# Refining a nanobody against a Dietzia helicase, one substitution at a time

The target is a helicase from the bacterium Dietzia, or possibly one domain of it. Helicases are motor proteins that separate the strands of nucleic acids. The binder is a nanobody, a single antibody domain that makes contact mainly through three loops, CDR1, CDR2 and CDR3. Every structure here is modelled, and every verdict on binding is a computer's judgement of the modelled interface, not a laboratory measurement.

Target sequence: MSDDEQPPLEHAYAVLQYASWRAANPGRGVPAGFVTDSGFALGTWVRRMRAARRAGTLTAGRVHELDELGFTWSGDEDRRLGRNLRSAHRWSEMLGELDAYLAEHGDVIVPAKYVTPSGNRLGAWLSTQQRAWRRGALAEERRADLHRRGVRPTRDETLQAALDRSPVLAVHDPVRRHLP

Starting nanobody: QVQLQESGGGLVQAGGSLRLSCAASGGTISDYLMGWFRQAPGKEREFVAASLGGFDLTYYADSVRGRFTISRDNAKNTVYLEMNSLKPEDTAVYYCAAADPDSPYYNGEEAFQFWGQGTQVTVSS

Here is the predicted structure of the unmutated complex.
């Protein structure tokens, strides 16, 4: 006898436990044998939901419900979620290093071999992003992040943007001095 | 500590409608699993409907699916149960209850730590 769909109250409780676990453990899949502190077999529940979907015994409404929660239907989805979160965190970390450089040096003209006090290779990282930008391989949101900070697709364009923004540099810029 | 107070119960003819309200105080219910339960005389308390906070997710007992609608208004810190096509077997005391994410696991309604005092619904034939 199949119990592929739990009674509504038991299902609601399981969803509450899953949502709570996801909030505390972003970017991770529930371990297969995981049991909550209160004794709820959350890992087993996840496995049952995945099996029910594969077998076609989970209603479309229940599938939609779990999708809205960010439920992952396979270990491959867990791995993709983790990779995406780590990539976003790394991007944010390196933008923070760029912001610190800007605050200390007054521009984003980062030497290619520059390493931050925390050991991050900011110069090499920026060069890599600029190359990706020029080749159309840098996502629009990431291009916008760099552009807001004064970075342009090439080092020469980045330098020119810094000169256009600096009153001291503008005074010594021969192009600006000779404009009508 | 969350405190719950039901209202809106009363006497109604079969086929009629009522809306129950559950006002919460002493805490915000926006992240809570909110539930409605009912108990007829001489019977065990039974699950009616639930709403999971932070999502637009609702759950219903089979006996009320299609007739009852649970909803919430987080700005008013209130949960509702709209009951339509009422039948004499819906006669019961209706309770509002809340379970937060940190509730210990219990079977069914034991996960609900906070309970209202109940409101009587009587459906005459």
């Amino acid at each position: 006898m199949s119990d592929d769909e739990q009674p509504p109250l038991e299902h609601a409780y399981a969803v509450l436990q899953y949502a709570s676990w996801r909030a505390a453990n972003p970017g991770r899949g529930v371990p297969a044998g995981f049991v909550t502190d209160s004794g709820f077999a959350l890992g087993t529940w996840v496995r049952r939901m995945r099996a029910a979907r594969r077998a076609g015994t989970l209603t479309a409404g229940r599938v939609h419900e779990l999708d809205e929660l960010g439920f992952t239907w396979s270990g491959d989805e867990d791995r993709r979620l983790g990779r995406n979160l780590r990539s976003a965190h790394r991007w944010s970390e390196m933008l923070g290093e760029l912001d610190a450089y800007l605050a200390e040096h007054g521009d984003v003209i980062v030497p290619a071999k520059y390493v931050t006090p925390s050991g991050n290779r900011l110069g090499a990282w920026l060069s890599t992003q600029q190359r990706a930008w020029r080749r159309g391989a840098l996502a629009e949101e990431r291009r916008a992040d760099l552009h807001r900070r004064g970075v342009r697709p090439t080092r020469d364009e980045t330098l020119q943007a810094a000169l256009d923004r600096s009153p001291v540099l503008a005074v010594h810029d021969p192009v600006r001095r000779h404009l009508p | 500590q969350v405190q719950l107070q039901e209202s809106g119960g009363g006497l109604v003819q079969a086929g009629g409608s009522l809306r129950l309200s559950c006002a919460a105080s002493g805490g915000t219910i926006s992240d809570y699993l909110m539930g409605w339960f009912r108990q007829a005389p001489g019977k065990e308390r039974e699950f009616v409907a639930a709403s999971l906070g932070g999502f637009d997710l609702t759950y219903y007992a089979d006996s009320v699916r299609g007739r009852f609608t649970i909803s919430r208004d987080n700005a008013k810190n209130t949960v509702y149960l709209e009951m339509n096509s009422l039948k004499p077997e819906d006669t019961a005391v209706y309770y509002c209850a809340a379970a937060d994410p940190d509730s210990p696991y219990y079977n069914g309604e034991e996960a609900f730590q906070f309970w209202g005092q109940g409101t009587q619904v009587t459906v005459s034939s």

Residues are numbered by simple position along each chain, not by an antibody scheme. In the starting model, the nanobody sits on a largely greasy helical surface of the target. CDR2 does much of the covering: L52 rests on V15 and L16, F55 on A19 and L69, L57 on E65 and L69, and Y59 on H11, A12 and E65, with a hydrogen bond to E65. From CDR1, L33 touches A12 and L16. Framework residues F37 and F47, with F112 of CDR3, gather around the target's L9, while Y105 of CDR3 reaches Y13 and the loop residue F40.

Each mutant below carries one substitution and is compared with the working design, the best version so far.

**1.** The first mutant is Y105S, in CDR3. Under this variant, interaction with the target is predicted to be essentially unaffected, so the working design stays as it is. Y105 lies against the target's Y13 and F40, and its backbone hydrogen-bonds to Y13. S105 keeps the backbone bond but loses the ring's contacts. The ring probably adds little here that the model counts.

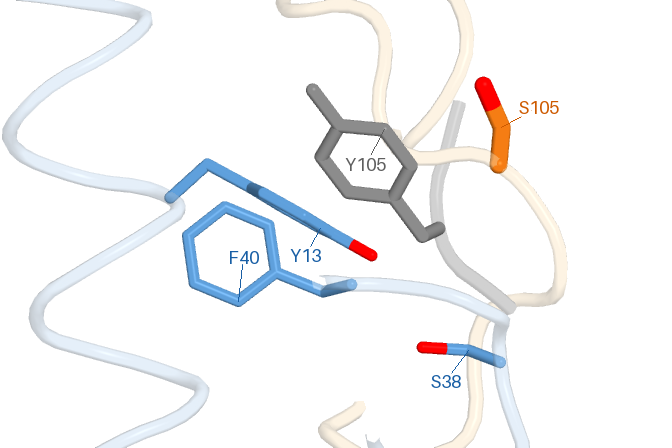
Close-up of Y105S, with the old side chain in gray, the new one in orange and the target's Y13, S38 and F40 in blue. These views use one predicted model apiece and draw its polar contacts as dashes; the text follows the consensus of the predictions, so the two can differ.

**2.** The next mutant is L52I, in CDR2. What it does to predicted binding is leave it about as it is, and L52 is retained. The leucine rests on the target's V15 and L16; the isoleucine rests on A12 and V15 instead, and S103 of the binder gains a backbone hydrogen bond to S38. The two side chains are equally greasy and similar in size, which likely explains the even result.

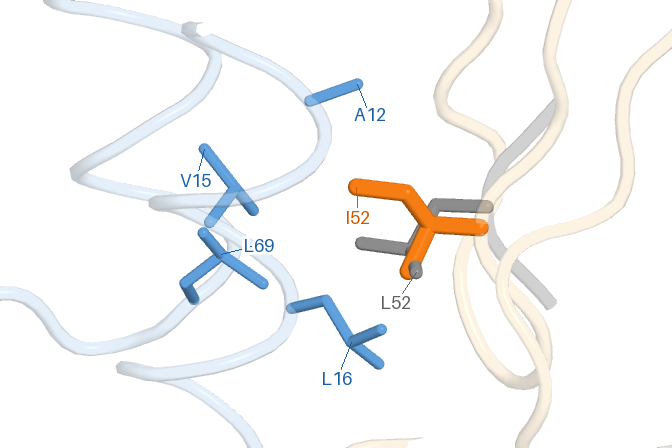
Close-up of L52I beside the target's A12, V15, L16 and L69.

**3.** L52K changes the same CDR2 position. Put simply, it is predicted to make this binder stick to the target far less tightly, and it is not kept. L52 sits on V15 and L16, both greasy. With lysine, the model no longer settles on a reliable placement, so there are no new contacts to interpret. A likely reason is that a positive charge is poorly suited to such surroundings.

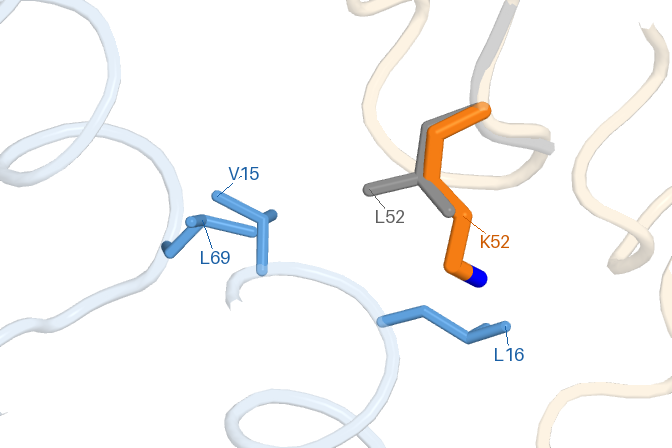
Close-up of L52K, laid onto the earlier design's pose, near the target's V15, L16 and L69.

**4.** A99L is a substitution in CDR3. It is flagged as probably tighter than the working design, and it is carried forward. A99 only grazes the target's L16, whereas L99 lies firmly against Y13. Nearby, A111 of the binder gives up its own contact with Y13. The larger greasy side chain presumably covers Y13 better than the small alanine did.

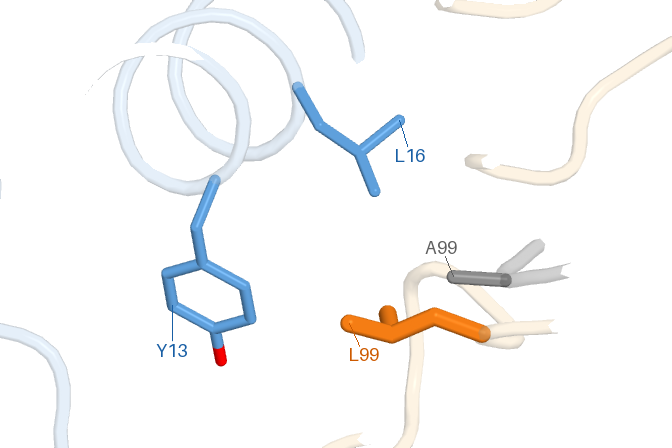
Close-up of A99L near the target's Y13 and L16.

**5.** L52E returns to CDR2, now alongside L99. Under this variant, interaction with the target is predicted to be strongly disfavoured, and L52 stays. Leucine's contacts with V15 and L16 have no readable replacement, because the model again finds no dependable placement. Glutamate carries the opposite charge to lysine yet fares just as badly, which suggests that charge of either sign is the problem.

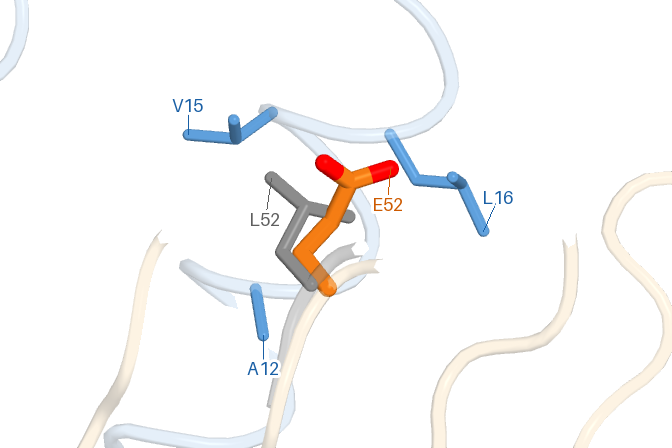
Close-up of L52E near the target's A12, V15 and L16.

**6.** S103T is in CDR3. What it does to predicted binding is leave it much the same, and the working design does not change. Both serine and threonine come only marginally near the target's Y13 and S38. Threonine adds one small methyl group, probably too little to matter at the edge of the contact area.

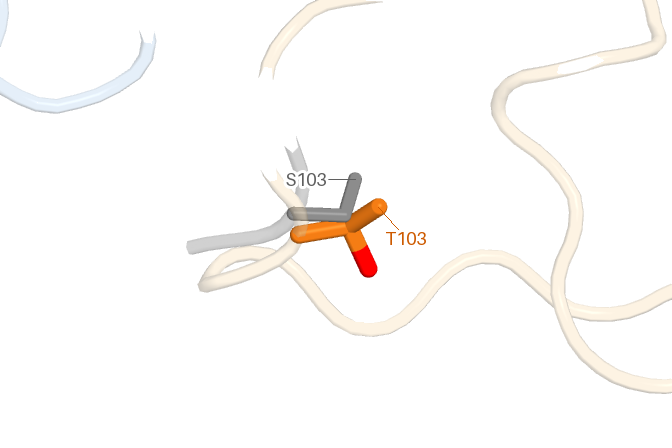
Close-up of S103T, where no target residue is close enough to be drawn.

**7.** D102W, next door in CDR3, swaps a small acidic residue for the largest aromatic one. Put simply, this binder is expected to stick to the target about as well as before, and D102 remains. Neither side chain holds a steady contact with the target. Y105 does lose its backbone hydrogen bond to S38 and its contact with F40, but the prediction hardly registers this, in keeping with the mild effect of Y105S.

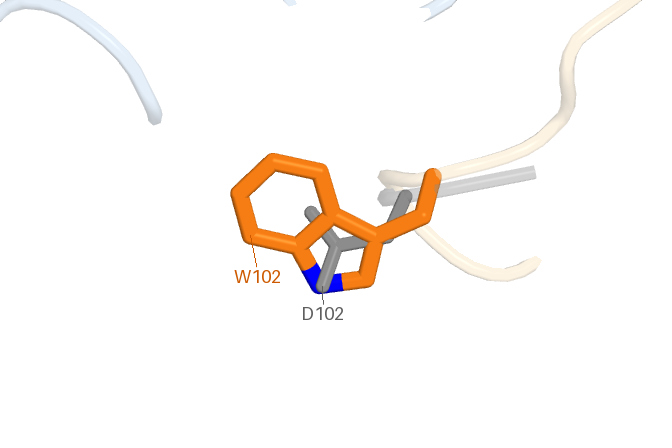
Close-up of D102W, where no target residue is close enough to be drawn.

**8.** Y105L revisits the CDR3 tyrosine. It is flagged as probably indistinguishable from the working design, so Y105 stays. The tyrosine touches Y13 and F40 and shares a backbone-to-backbone hydrogen bond with S38; the leucine touches only G39. As with serine, contacts are lost at little predicted cost, so this position seems tolerant.

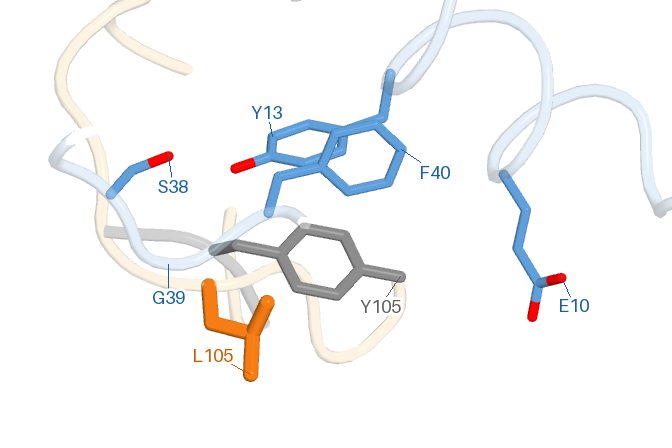
Close-up of Y105L near the target's E10, Y13, S38, G39 and F40.

**9.** F55L is in CDR2. Under this variant, interaction with the target is predicted to be favoured, and L55 joins L99 in the working design. Both phenylalanine and leucine rest on the target's A19 and L69, so the list of contacts does not explain the gain. Leucine may simply fit this greasy spot better than the bulkier ring.

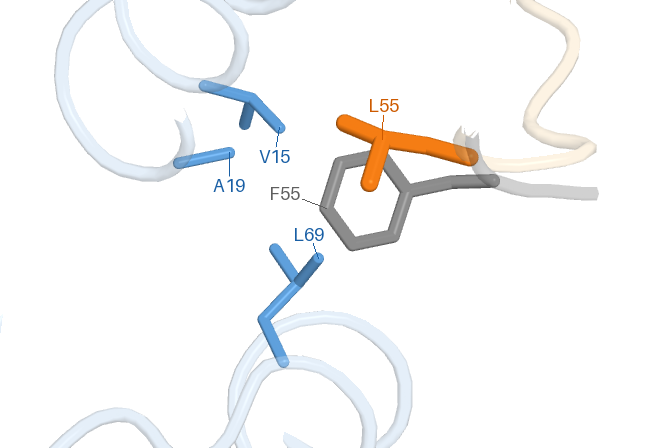
Close-up of F55L near the target's V15, A19 and L69.

**10.** G54V, beside it in CDR2, gives a bare glycine a side chain. What it does to predicted binding is leave it roughly where it was, and G54 is kept. The glycine has no steady contact with the target, and the valine only skims A19. So slight a touch probably offers little to gain.

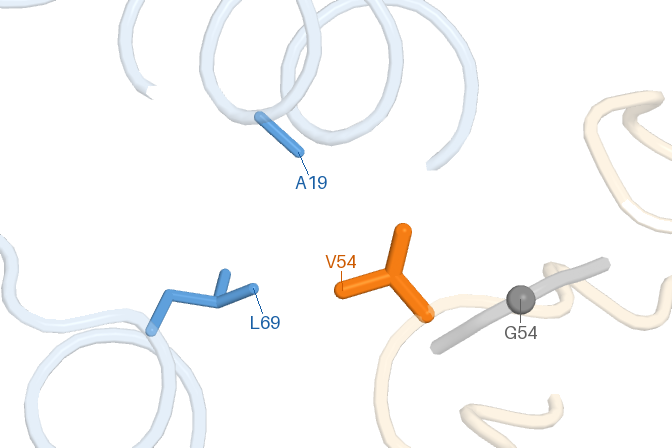
Close-up of G54V near the target's A19 and L69.

**11.** Y59P replaces the tyrosine at the end of the CDR2 contact area. Put simply, it is predicted to make this binder stick to the target much less tightly, and Y59 stays. The tyrosine covers H11, A12 and E65 and hydrogen-bonds to E65; the proline touches only A12. Losing both the aromatic contacts and the polar bond is a likely cause, though proline's rigidity may also play a part.

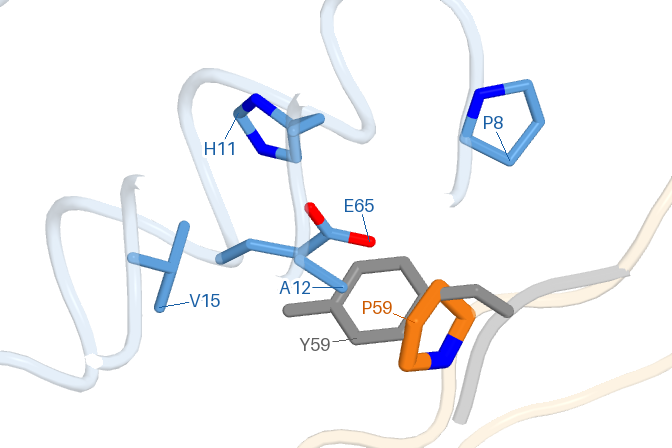
Close-up of Y59P near the target's P8, H11, A12, V15 and E65.

**12.** L99Y tests the recently introduced CDR3 leucine. It is flagged as probably no different from the working design, so L99 is kept. Leucine rests on the target's Y13; tyrosine does too, while adding a hydrogen bond to Y13 and contact with L16. These extras bring no predicted gain, and the contacts do not show why.

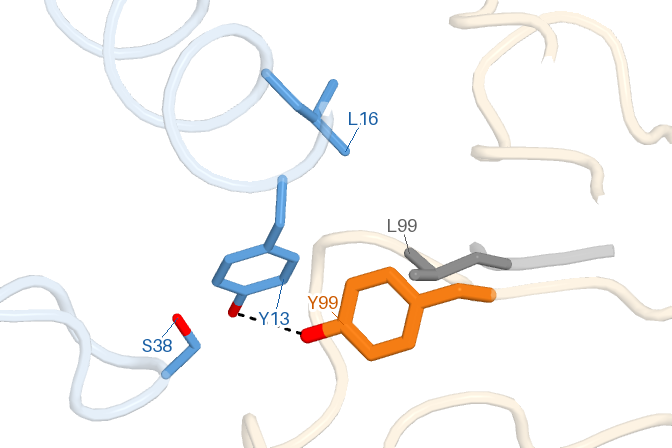
Close-up of L99Y near the target's Y13, L16 and S38.

**13.** L52Y puts an aromatic ring at the CDR2 position already tried with other residues. Under this variant, interaction with the target is predicted to be disfavoured, and L52 stays. The contact moves from V15 and L16 to L16 and A19. Meanwhile L55 loses A19 and L57 loses L69. The larger side chain probably crowds its neighbours.

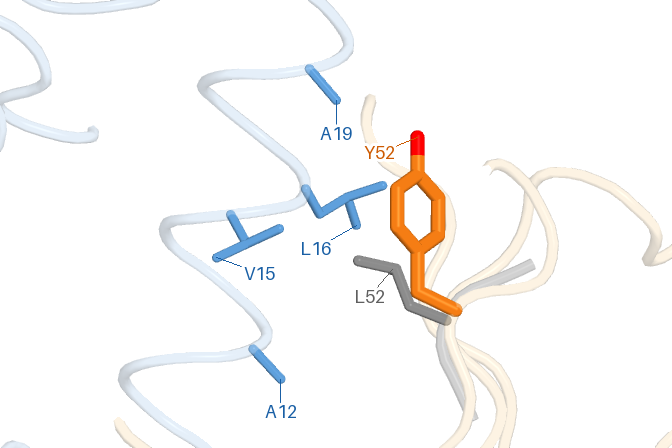
Close-up of L52Y near the target's A12, V15, L16 and A19.

**14.** L33R is in CDR1. What it does to predicted binding is weaken it severely, and L33 is retained. In the working design the leucine lies against the target's A12. With arginine, the model offers no trustworthy placement. A long, charged side chain is probably a poor match for a spot surrounded mostly by greasy residues.

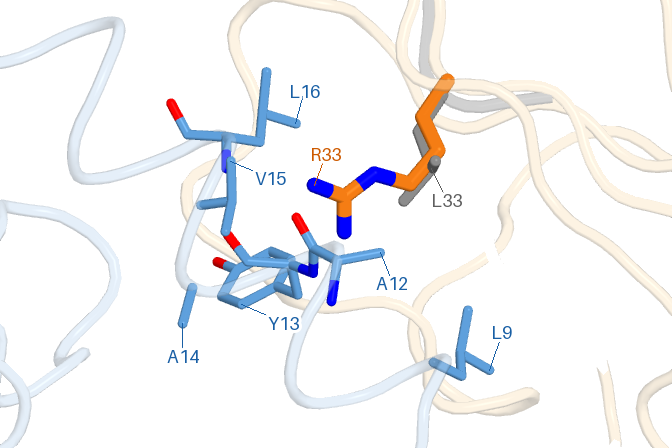
Close-up of L33R, laid onto the earlier design's pose, near the target's L9, A12, Y13, A14, V15 and L16.

**15.** L33F keeps the same CDR1 position greasy but makes it larger. Put simply, this binder is expected to stick to the target less tightly, and L33 stays. The phenylalanine actually touches more of the target, namely L9, A12, Y13 and L16, while L57 loses its contact with E65. The added bulk may disturb the fit nearby, but the contacts alone do not settle it.

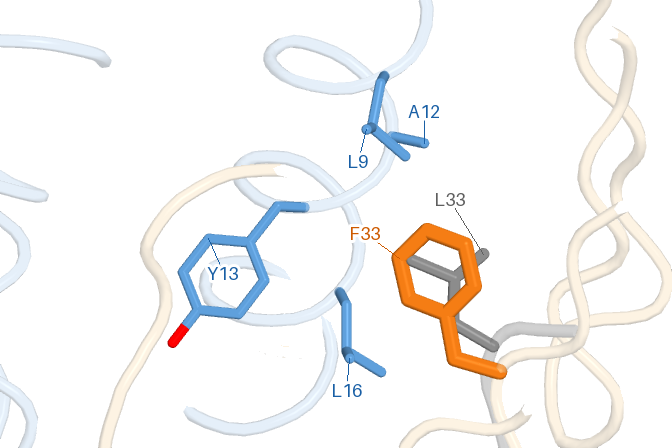
Close-up of L33F near the target's L9, A12, Y13 and L16.

**16.** G108V gives another CDR3 glycine a side chain. It is flagged as probably tighter than the working design, and it is carried forward. G108 only brushes L9, whereas V108 rests on L9, E10 and Y13. The backbone of P101 also gains a hydrogen bond to Q17. The valine probably helps by filling space that glycine leaves open.

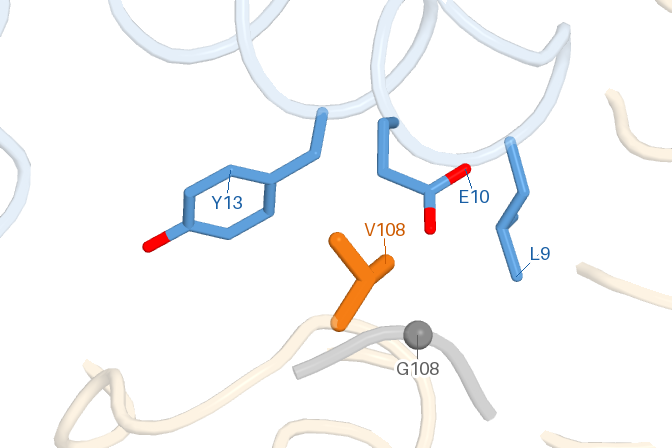
Close-up of G108V near the target's L9, E10 and Y13.

**17.** D102S returns to the CDR3 aspartate. Under this variant, interaction with the target is predicted to be practically unaffected, and D102 stays. Both residues come only faintly near S38. Removing the negative charge makes no clear difference, presumably because the side chain is scarcely involved.

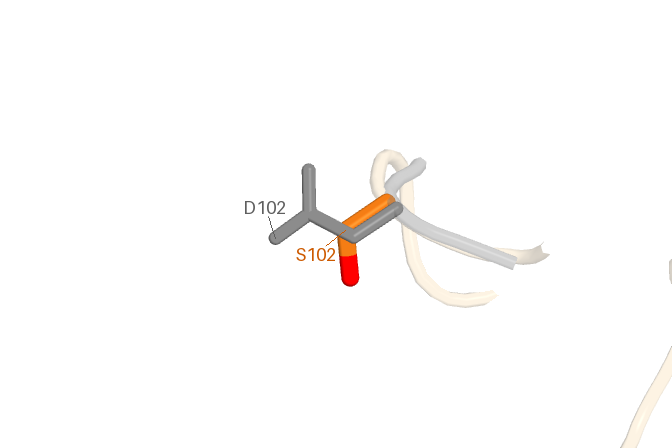
Close-up of D102S, where no target residue is close enough to be drawn.

The best design overall is therefore the starting nanobody with A99L, F55L and G108V. It is predicted to bind far better than the start, although the model is only moderately confident in its interface.

Final nanobody: QVQLQESGGGLVQAGGSLRLSCAASGGTISDYLMGWFRQAPGKEREFVAASLGGLDLTYYADSVRGRFTISRDNAKNTVYLEMNSLKPEDTAVYYCAALDPDSPYYNVEEAFQFWGQGTQVTVSS

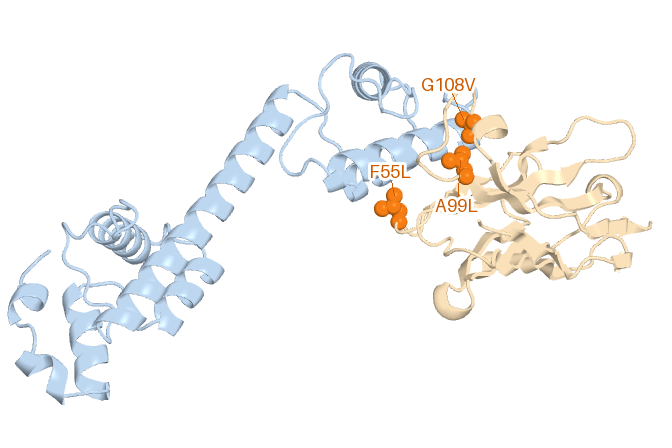
The whole final complex, with the target in pale blue, the binder in pale orange and the substituted side chains as orange spheres.

**What this target wants from a binder**

The predictions favor a greasy, well-fitted surface over the helical residues from L9 to A19, extending to L69. At position 52, leucine or isoleucine serves equally well, tyrosine is worse, and either charge is predicted to be very costly. Position 33 also favors leucine: phenylalanine is worse despite touching more, and arginine far worse. At position 55, leucine is preferred to phenylalanine. Greasy contact, then, is not enough by itself; size matters too.

Small residues facing the target can be openings. Around Y13, leucine at 99 improves on alanine, with tyrosine an equal alternative, and valine at 108 improves on glycine. Valine at 54 does not help, seemingly because it barely reaches the target.

Y59 is best kept for its contacts and its hydrogen bond to E65, though only proline was tried there, so other replacements remain open. Positions 102, 103 and 105 tolerate the changes tested, which makes them less promising places to seek tighter predicted binding. The main things to avoid are charge at 33 or 52 and excess bulk where leucine already fits.